Changing a minibinder against a putative nickel-responsive regulator

The target is a putative nickel-responsive regulator, possibly a single domain of it: MLKRFSISMDDRLLKKFDDFVKKRNYNSRSHAIRDLIRNAIIETEIKEGNKDIFGTITLVYDHEAKGISGKITHLQHGYLSEIRAAIHVHVDKKNCLETLIVHGKANIIKEIAERLEGIKGVKHVKFVMTKPEV

The starting binder has 89 residues: MSLRVELTEERLGDRVRLRIRYVGVSRKGRLRDVTVYIYSPPDSLESMKEAAREAGEILIALDSKDSLAEIEEVVNRAKDVIIRALKEQ

This is the structural model for those sequences.
Amino acid sequence: MLKRFSISMDDRLLKKFDDFVKKRNYNSRSHAIRDLIRNAIIETEIKEGNKDIFGTITLVYDHEAKGISGKITHLQHGYLSEIRAAIHVHVDKKNCLETLIVHGKANIIKEIAERLEGIKGVKHVKFVMTKPEV
Amino acid sequence: MSLRVELTEERLGDRVRLRIRYVGVSRKGRLRDVTVYIYSPPDSLESMKEAAREAGEILIALDSKDSLAEIEEVVNRAKDVIIRALKEQ
Repeated sequence: MLKRFSISMDDRLLKKFDDFVKKRNYNSRSHAIRDLIRNAIIETEIKEGNKDIFGTITLVYDHEAKGISGKITHLQHGYLSEIRAAIHVHVDKKNCLETLIVHGKANIIKEIAERLEGIKGVKHVKFVMTKPEV
Repeated sequence: MSLRVELTEERLGDRVRLRIRYVGVSRKGRLRDVTVYIYSPPDSLESMKEAAREAGEILIALDSKDSLAEIEEVVNRAKDVIIRALKEQ
């Protein structure tokens, strides 16, 4: 059920907001406001680490580094509740690309990414959050 | 030249592990060795198998890619298929 409330807003800010609504092709002020509020709530929940999220952890590593594959595998075995899928690509003689699809509490997902980045031979780690479905 | 996209499944307690194996050869003659694991509850197995097959078809494009950026783009497309299906459970 939709609920209604009212906002008082300075005329200059409202003009800027209406320009933003048009620029982003929102259907209405209400559409834009709901999206902004949703994004702000999601960002706060990520900071607090309490909400279950879907995300992607992508890493590139030197598969010839001593023991690196075993270290990555061992780390992942500690997080089998959160790791829902993995795509592993042998890119060339030195480089592997690994993409992990994760679901779980945001603080645990951040922990996985941080621990992967700490392994010697991991060249970089990217973590991308997906919006929760409501 | 790609060898094939294989989809297999294995029961692991309360989950089913779907495995995709794809082996191909890039334009520069490099082996493209790809493994995908998907951990599905049994209730979602058929939808996850469909997503896995779609992702596998996308990954065939790796044969035509050489740079890490190009490879990552293809992997991201396959990943998007899988994550969308996981969210629909």

The site is an exposed β-sheet edge and the sheet face beside it. The binder's third strand pairs with target R84, A86, H88 and H90 through backbone hydrogen bonds. Its helices, mainly the second, cover a largely hydrophobic surface that includes target F54, I87, V89, V91, L97 and I101.

Every structure and binding effect here comes from computation, not measurement. Each trial alters the template, the best design so far, which is initially the starting binder. Residues belong to the binder unless marked as the target's.

The first trial, S40V+K79R+I83V, leaves predicted binding about the same. On the second helix, R79 hydrogen-bonds to target T56, where lysine only packed. The smaller V83 keeps target I101 but loses F54 and T130, so gain and loss may cancel. Position 40 makes no steady contact either way.

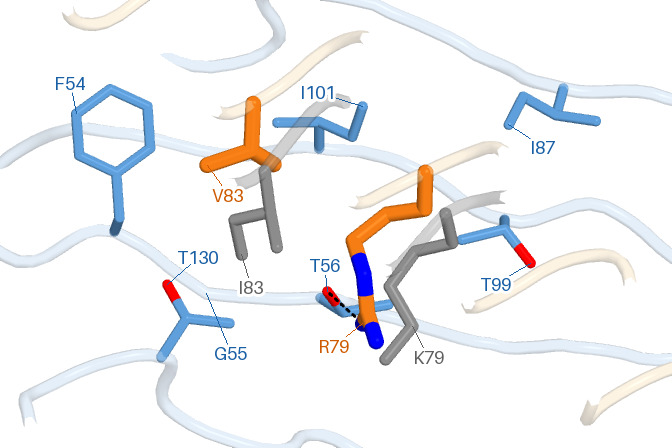
K79R+I83V near target F54, T56 and I101, with old side chains gray, new ones orange and target residues blue. Throughout, dashed lines are the polar contacts of just the one model drawn; a bond that most other predictions lack is treated as absent in the text.

With Y37E+Y39P+E54G, predicted binding is far weaker, and no reliable complex emerges. Y37 and Y39 paired with the backbone of target A86 and R84. Proline lacks an amide hydrogen and fits strands poorly, making it the main suspect, though glycine could also loosen the first helix.

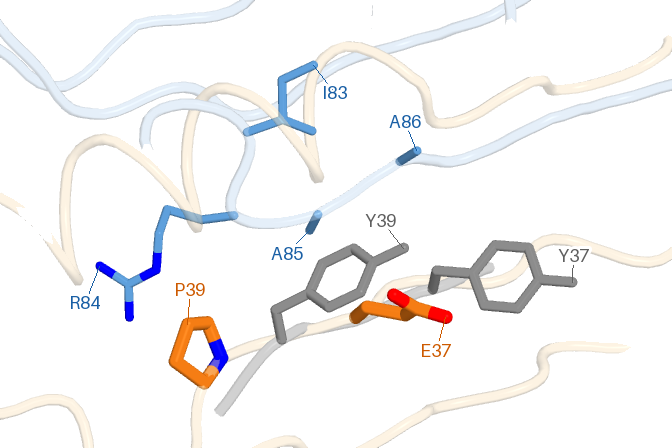
Y39P+Y37E laid onto the template's pose beside target R84 and A86.

Y37I+I38Y+K79S+I83R is predicted to destabilize the complex greatly. Strand pairing at 37 survives, and 38 still only grazes the target. However, the short S79 loses target T56, and R83 loses target I101. Polar replacements probably cover this hydrophobic area poorly.

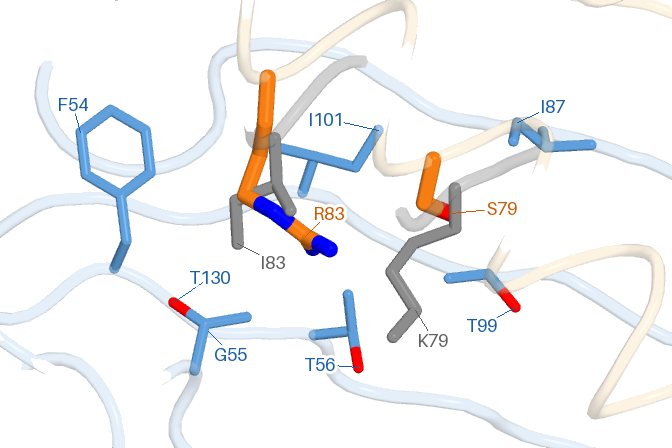
I83R+K79S near target F54, T56, I101 and T130.

Next, Y39R+E72V+K87L makes predicted binding much weaker. Y39 lay against target R84, E72 formed a salt bridge with target K126, and K87 rested on target F54. The model cannot place this variant confidently, but an arginine facing target R84 suggests charge repulsion.

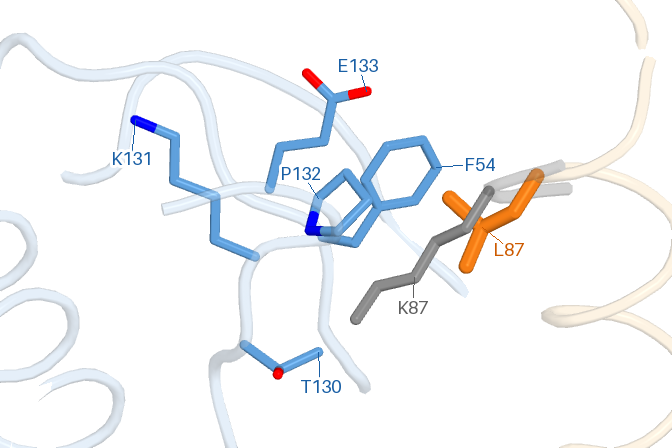
K87L beside target F54, T130 and K131.

Predicted binding holds steady with L31S+I82V+K87I. L31 had only brushed target H90, so little is lost there. V82 still meets target I101 and I87 of the binder still meets target F54, suggesting that other aliphatic side chains can serve at this end of the helix.

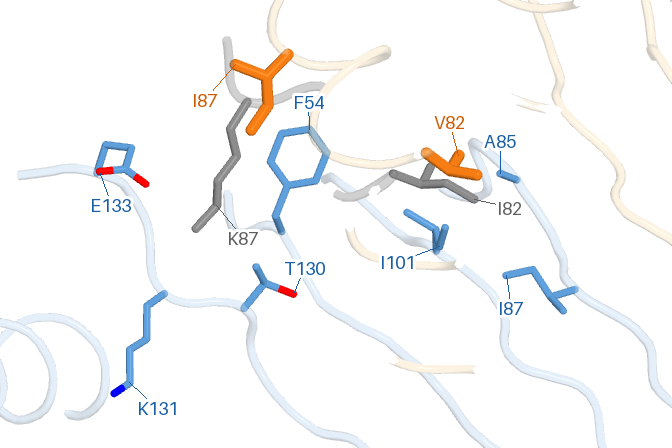
K87I+I82V near target F54, I87 and I101.

For R32S+V36T+I38P+L68I, predicted binding is far weaker, with no dependable docking. R32 had hydrogen-bonded to the backbone of target V91, while V36 and L68 covered target I87 and V60. A proline in the pairing strand and a hydroxyl in the hydrophobic layer are both plausible causes.

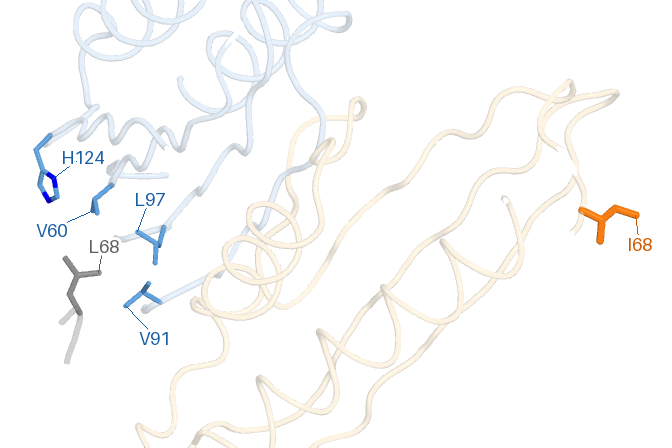
L68I laid onto the template's pose near target V60, V91 and L97.

L12V+S64E+K79R is predicted to stabilize the complex and becomes the template. R79 hydrogen-bonds to target T56 and adds T99 to the lysine's packing against target T56 and I101. V12 merely skims target L80, and E64 has no steady partner. Arginine's reach is an attractive explanation, but it brought no net gain in the first trial and is never tested alone.

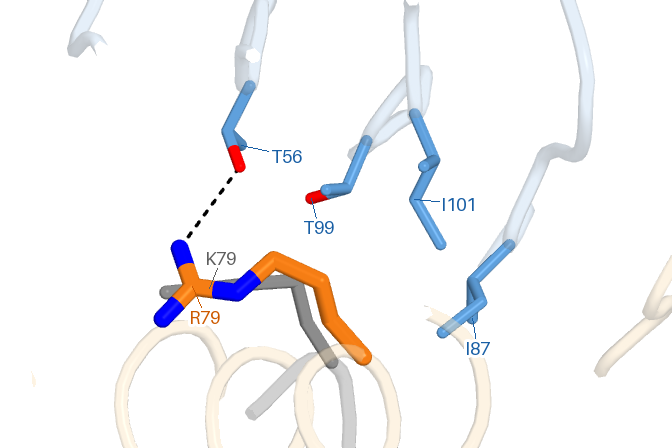
K79R among target T56, T99 and I101.

Predicted binding becomes much weaker with V34K+Y39R+E72D, which yields no trustworthy pose. Lysine puts a charge where V34 covered target V89, arginine again replaces the tyrosine by target R84, and aspartate shortens the partner of target K126. Any of these could be responsible.

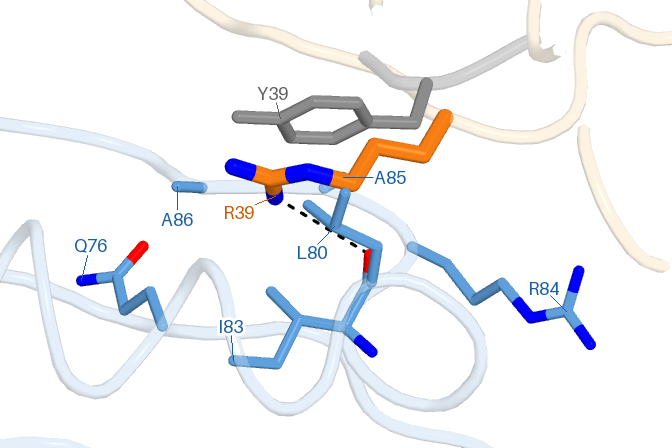
Y39R near target L80 and R84.

Y37K+L68M+E72L+I83V makes no clear difference to predicted binding. K37 retains its backbone bond, M68 covers target V60 and V91 as leucine did, and V83 stays on target I101. L72 gives up the salt bridge and packs on target L97, so that charge pair appears dispensable in this combination.

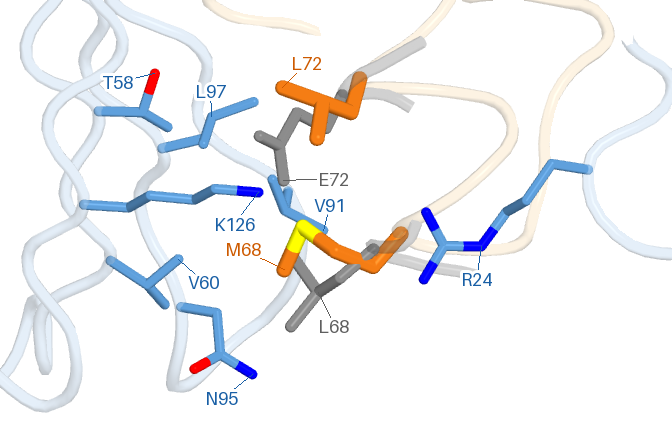
L68M+E72L near target V60, V91, L97 and K126.

The trial of L59W+I71T+I83A+K87P gives far weaker predicted binding and no confident placement. The original side chains touched target I87, V91, I101 and F54, respectively. Tryptophan may crowd the interface, threonine and alanine offer less hydrophobic surface, and proline may distort the helix end.

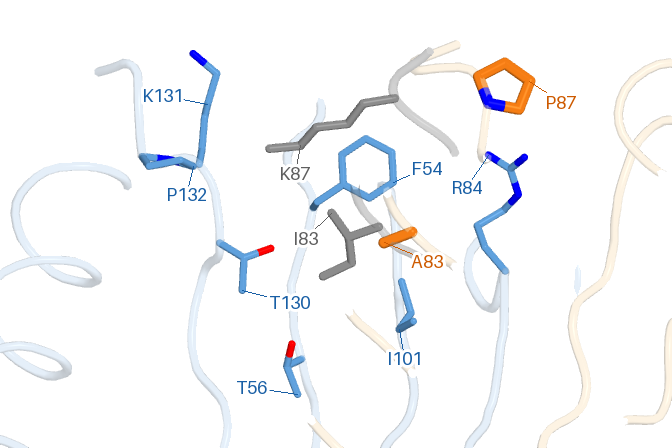
K87P+I83A laid onto the template's pose near target F54 and I101.

Y37W+E72D+A78Q+I83V is predicted to destabilize the complex severely. W37 adds packing on target H88, but D72 loses the salt bridge to target K126, and L62 leaves target V89. Q78 loses alanine's faint contact with target I87, while V83 shifts from target I101 to F54. Unlike leucine, aspartate supplies little packing to replace the bridge, which may explain part of the loss.

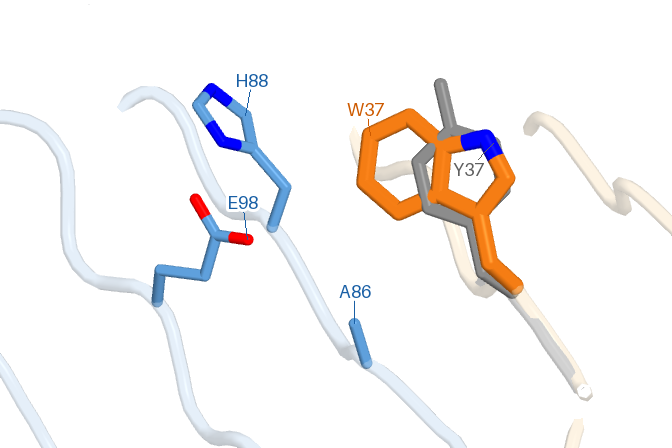
Y37W beside target A86 and H88.

With D33E+Y37D+A69E+I71V, predicted binding is stronger, and this design becomes the template. E33 and D37 preserve backbone pairing with target H90 and A86 despite losing side-chain packing. V71 meets target V89 as well as V91, and L68 gains target N95. E69, like alanine, hardly touches target N27. A closer helix fit may help, but no single change can be credited.

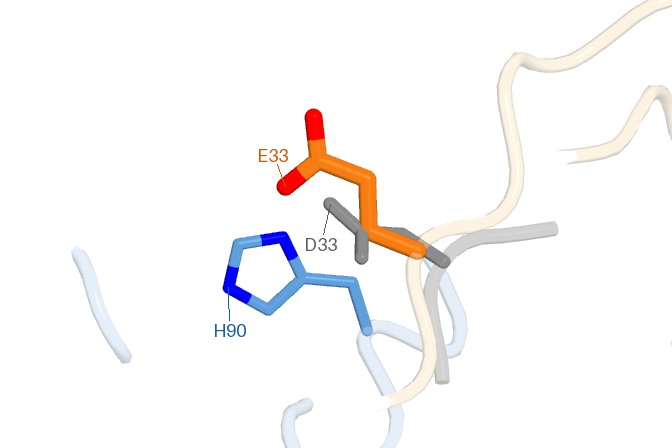
D33E beside target H90.

R30Q+E33P+I82N+L86V leaves predicted binding far weaker. Q30 loses target D92, and N82 only grazes target I87 and I101, which isoleucine covered. The salt bridge from E72 also disappears. P33 keeps a backbone bond to target H90, presumably through its carbonyl, and V86 keeps leucine's partners, so the polar residue at 82 is a stronger suspect.

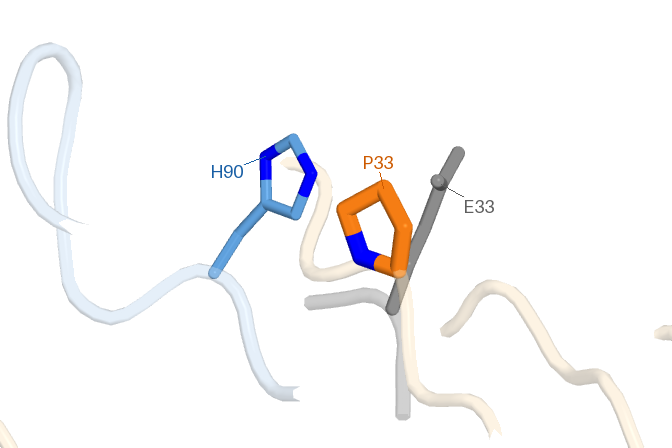
E33P beside target H90.

Predicted binding is essentially unchanged by S26T+V34A+E50R. Positions 26 and 50 have no steady target contact before or after. A34 still touches target V89, so a small nonpolar side chain seems sufficient there.

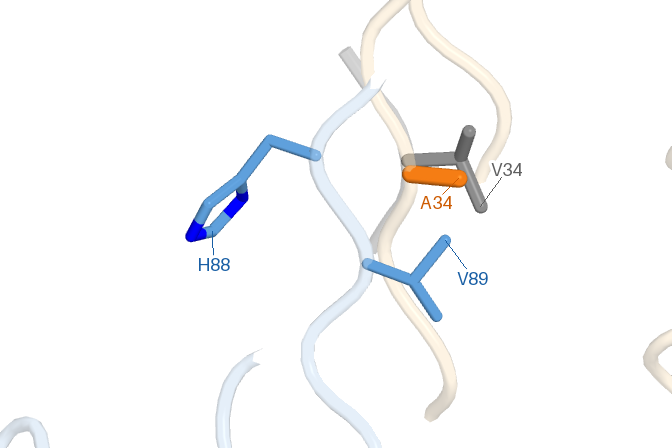
V34A beside target H88 and V89.

V12L+L68K+E72F+I82A is predicted to destabilize the complex. The binder shifts, and new contacts form: L12 with target L80, F72 with target V89, and a salt bridge from K68 to target D92. Yet 68 loses target V60 and N95, 72 loses its bridge, and A82 scarcely reaches target I101. The gains apparently fail to repay these losses.

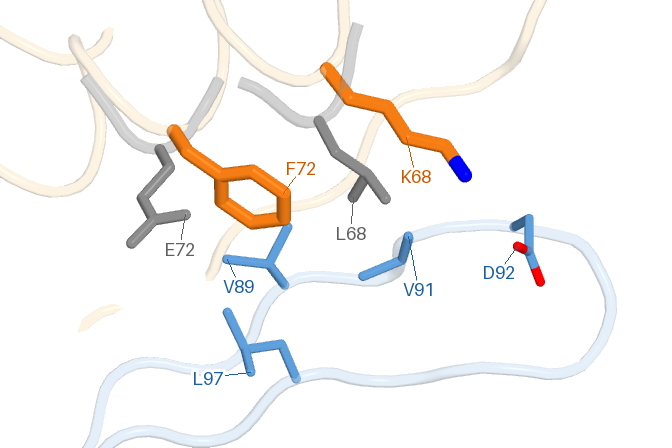
L68K+E72F near target V89, D92 and L97, with the old binder laid onto the new pose.

Predicted binding is much weaker for D37E+L62F+E72D+I83V. E37 adds contact with target H88 and V83 keeps target I101, but F62 loses target V89, and D72 again fails to bridge to target K126. Every trial containing E72D fares badly, which implicates it without isolating it.

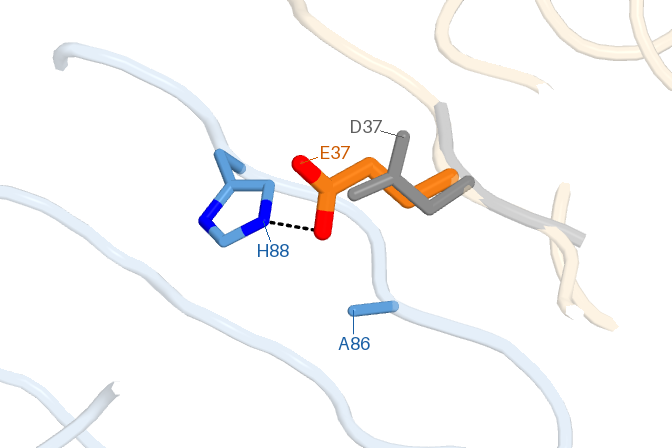
D37E beside target A86 and H88.

E33Y+T35H+E72W gives weaker predicted binding. Backbone pairing persists at 33 and 35, and H35 now packs on target H88. W72 exchanges the salt bridge for broad contact with target T58, L97, H124 and K126. This extra packing does not explain the decline, though the lost charge pair or the ring's bulk might.

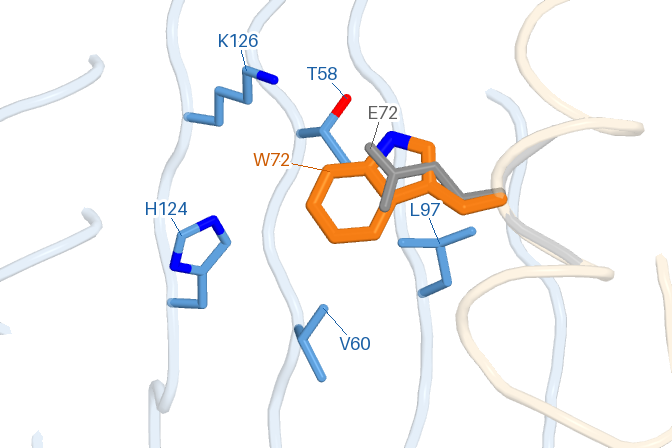
E72W among target T58, L97, H124 and K126.

V36P+I82K+E88Q is predicted to destabilize the complex drastically, leaving no credible pose. V36 and I82 both covered target I87, whereas E88 had no steady contact. Proline probably disturbs the pairing strand, and lysine would bring charge into a hydrophobic pocket.

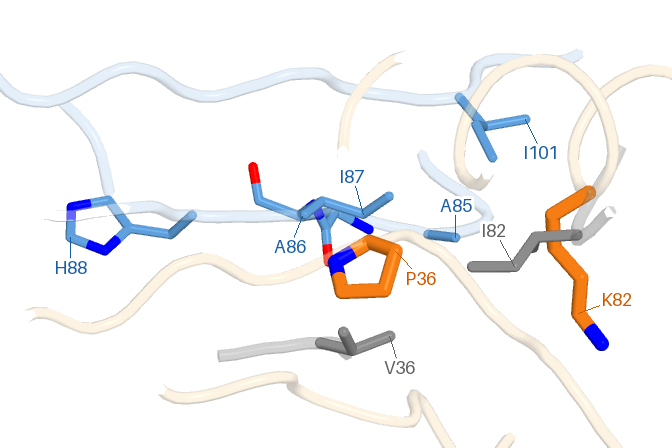
I82K+V36P laid onto the template's pose near target I87 and I101.

The best design overall carries L12V+S64E+K79R and D33E+Y37D+A69E+I71V. Its modelled interface is confident, and its predicted binding is stronger than that of the starting binder: MSLRVELTEERVGDRVRLRIRYVGVSRKGRLREVTVDIYSPPDSLESMKEAAREAGEILIALDEKDSLEEVEEVVNRARDVIIRALKEQ

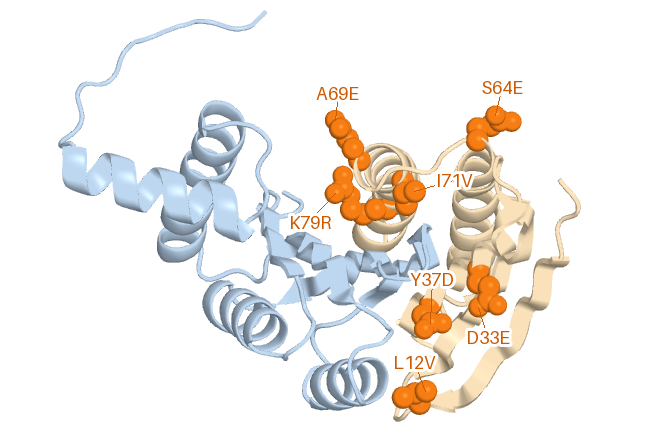
The final complex, with the target pale blue, the binder pale orange and side chains that differ from the start as orange spheres.

Against this target, the predictions favor an unbroken strand that pairs through 33, 35, 37 and 39 with target H90, H88, A86 and R84. Side chains can vary at 33 and 37, while the better designs all retain tyrosine at 39. Over target I87, V89 and V91, they favor modest aliphatic residues at 34, 36, 59, 62, 68 and 71, with V75 covering target I87 and L97.

Further along the helix, the preferred arrangement has glutamate at 72 facing target K126, with leucine a tolerated alternative, and a long side chain such as arginine at 79 reaching target T56 and T99. Isoleucine or valine suits 82 and 83 over target I101, and L86 and K87 cover target F54. Because changes come in groups, the warnings remain inferences: avoid proline in the pairing strand, arginine at 39, aspartate or large rings at 72, and polar or charged residues in the hydrophobic layer.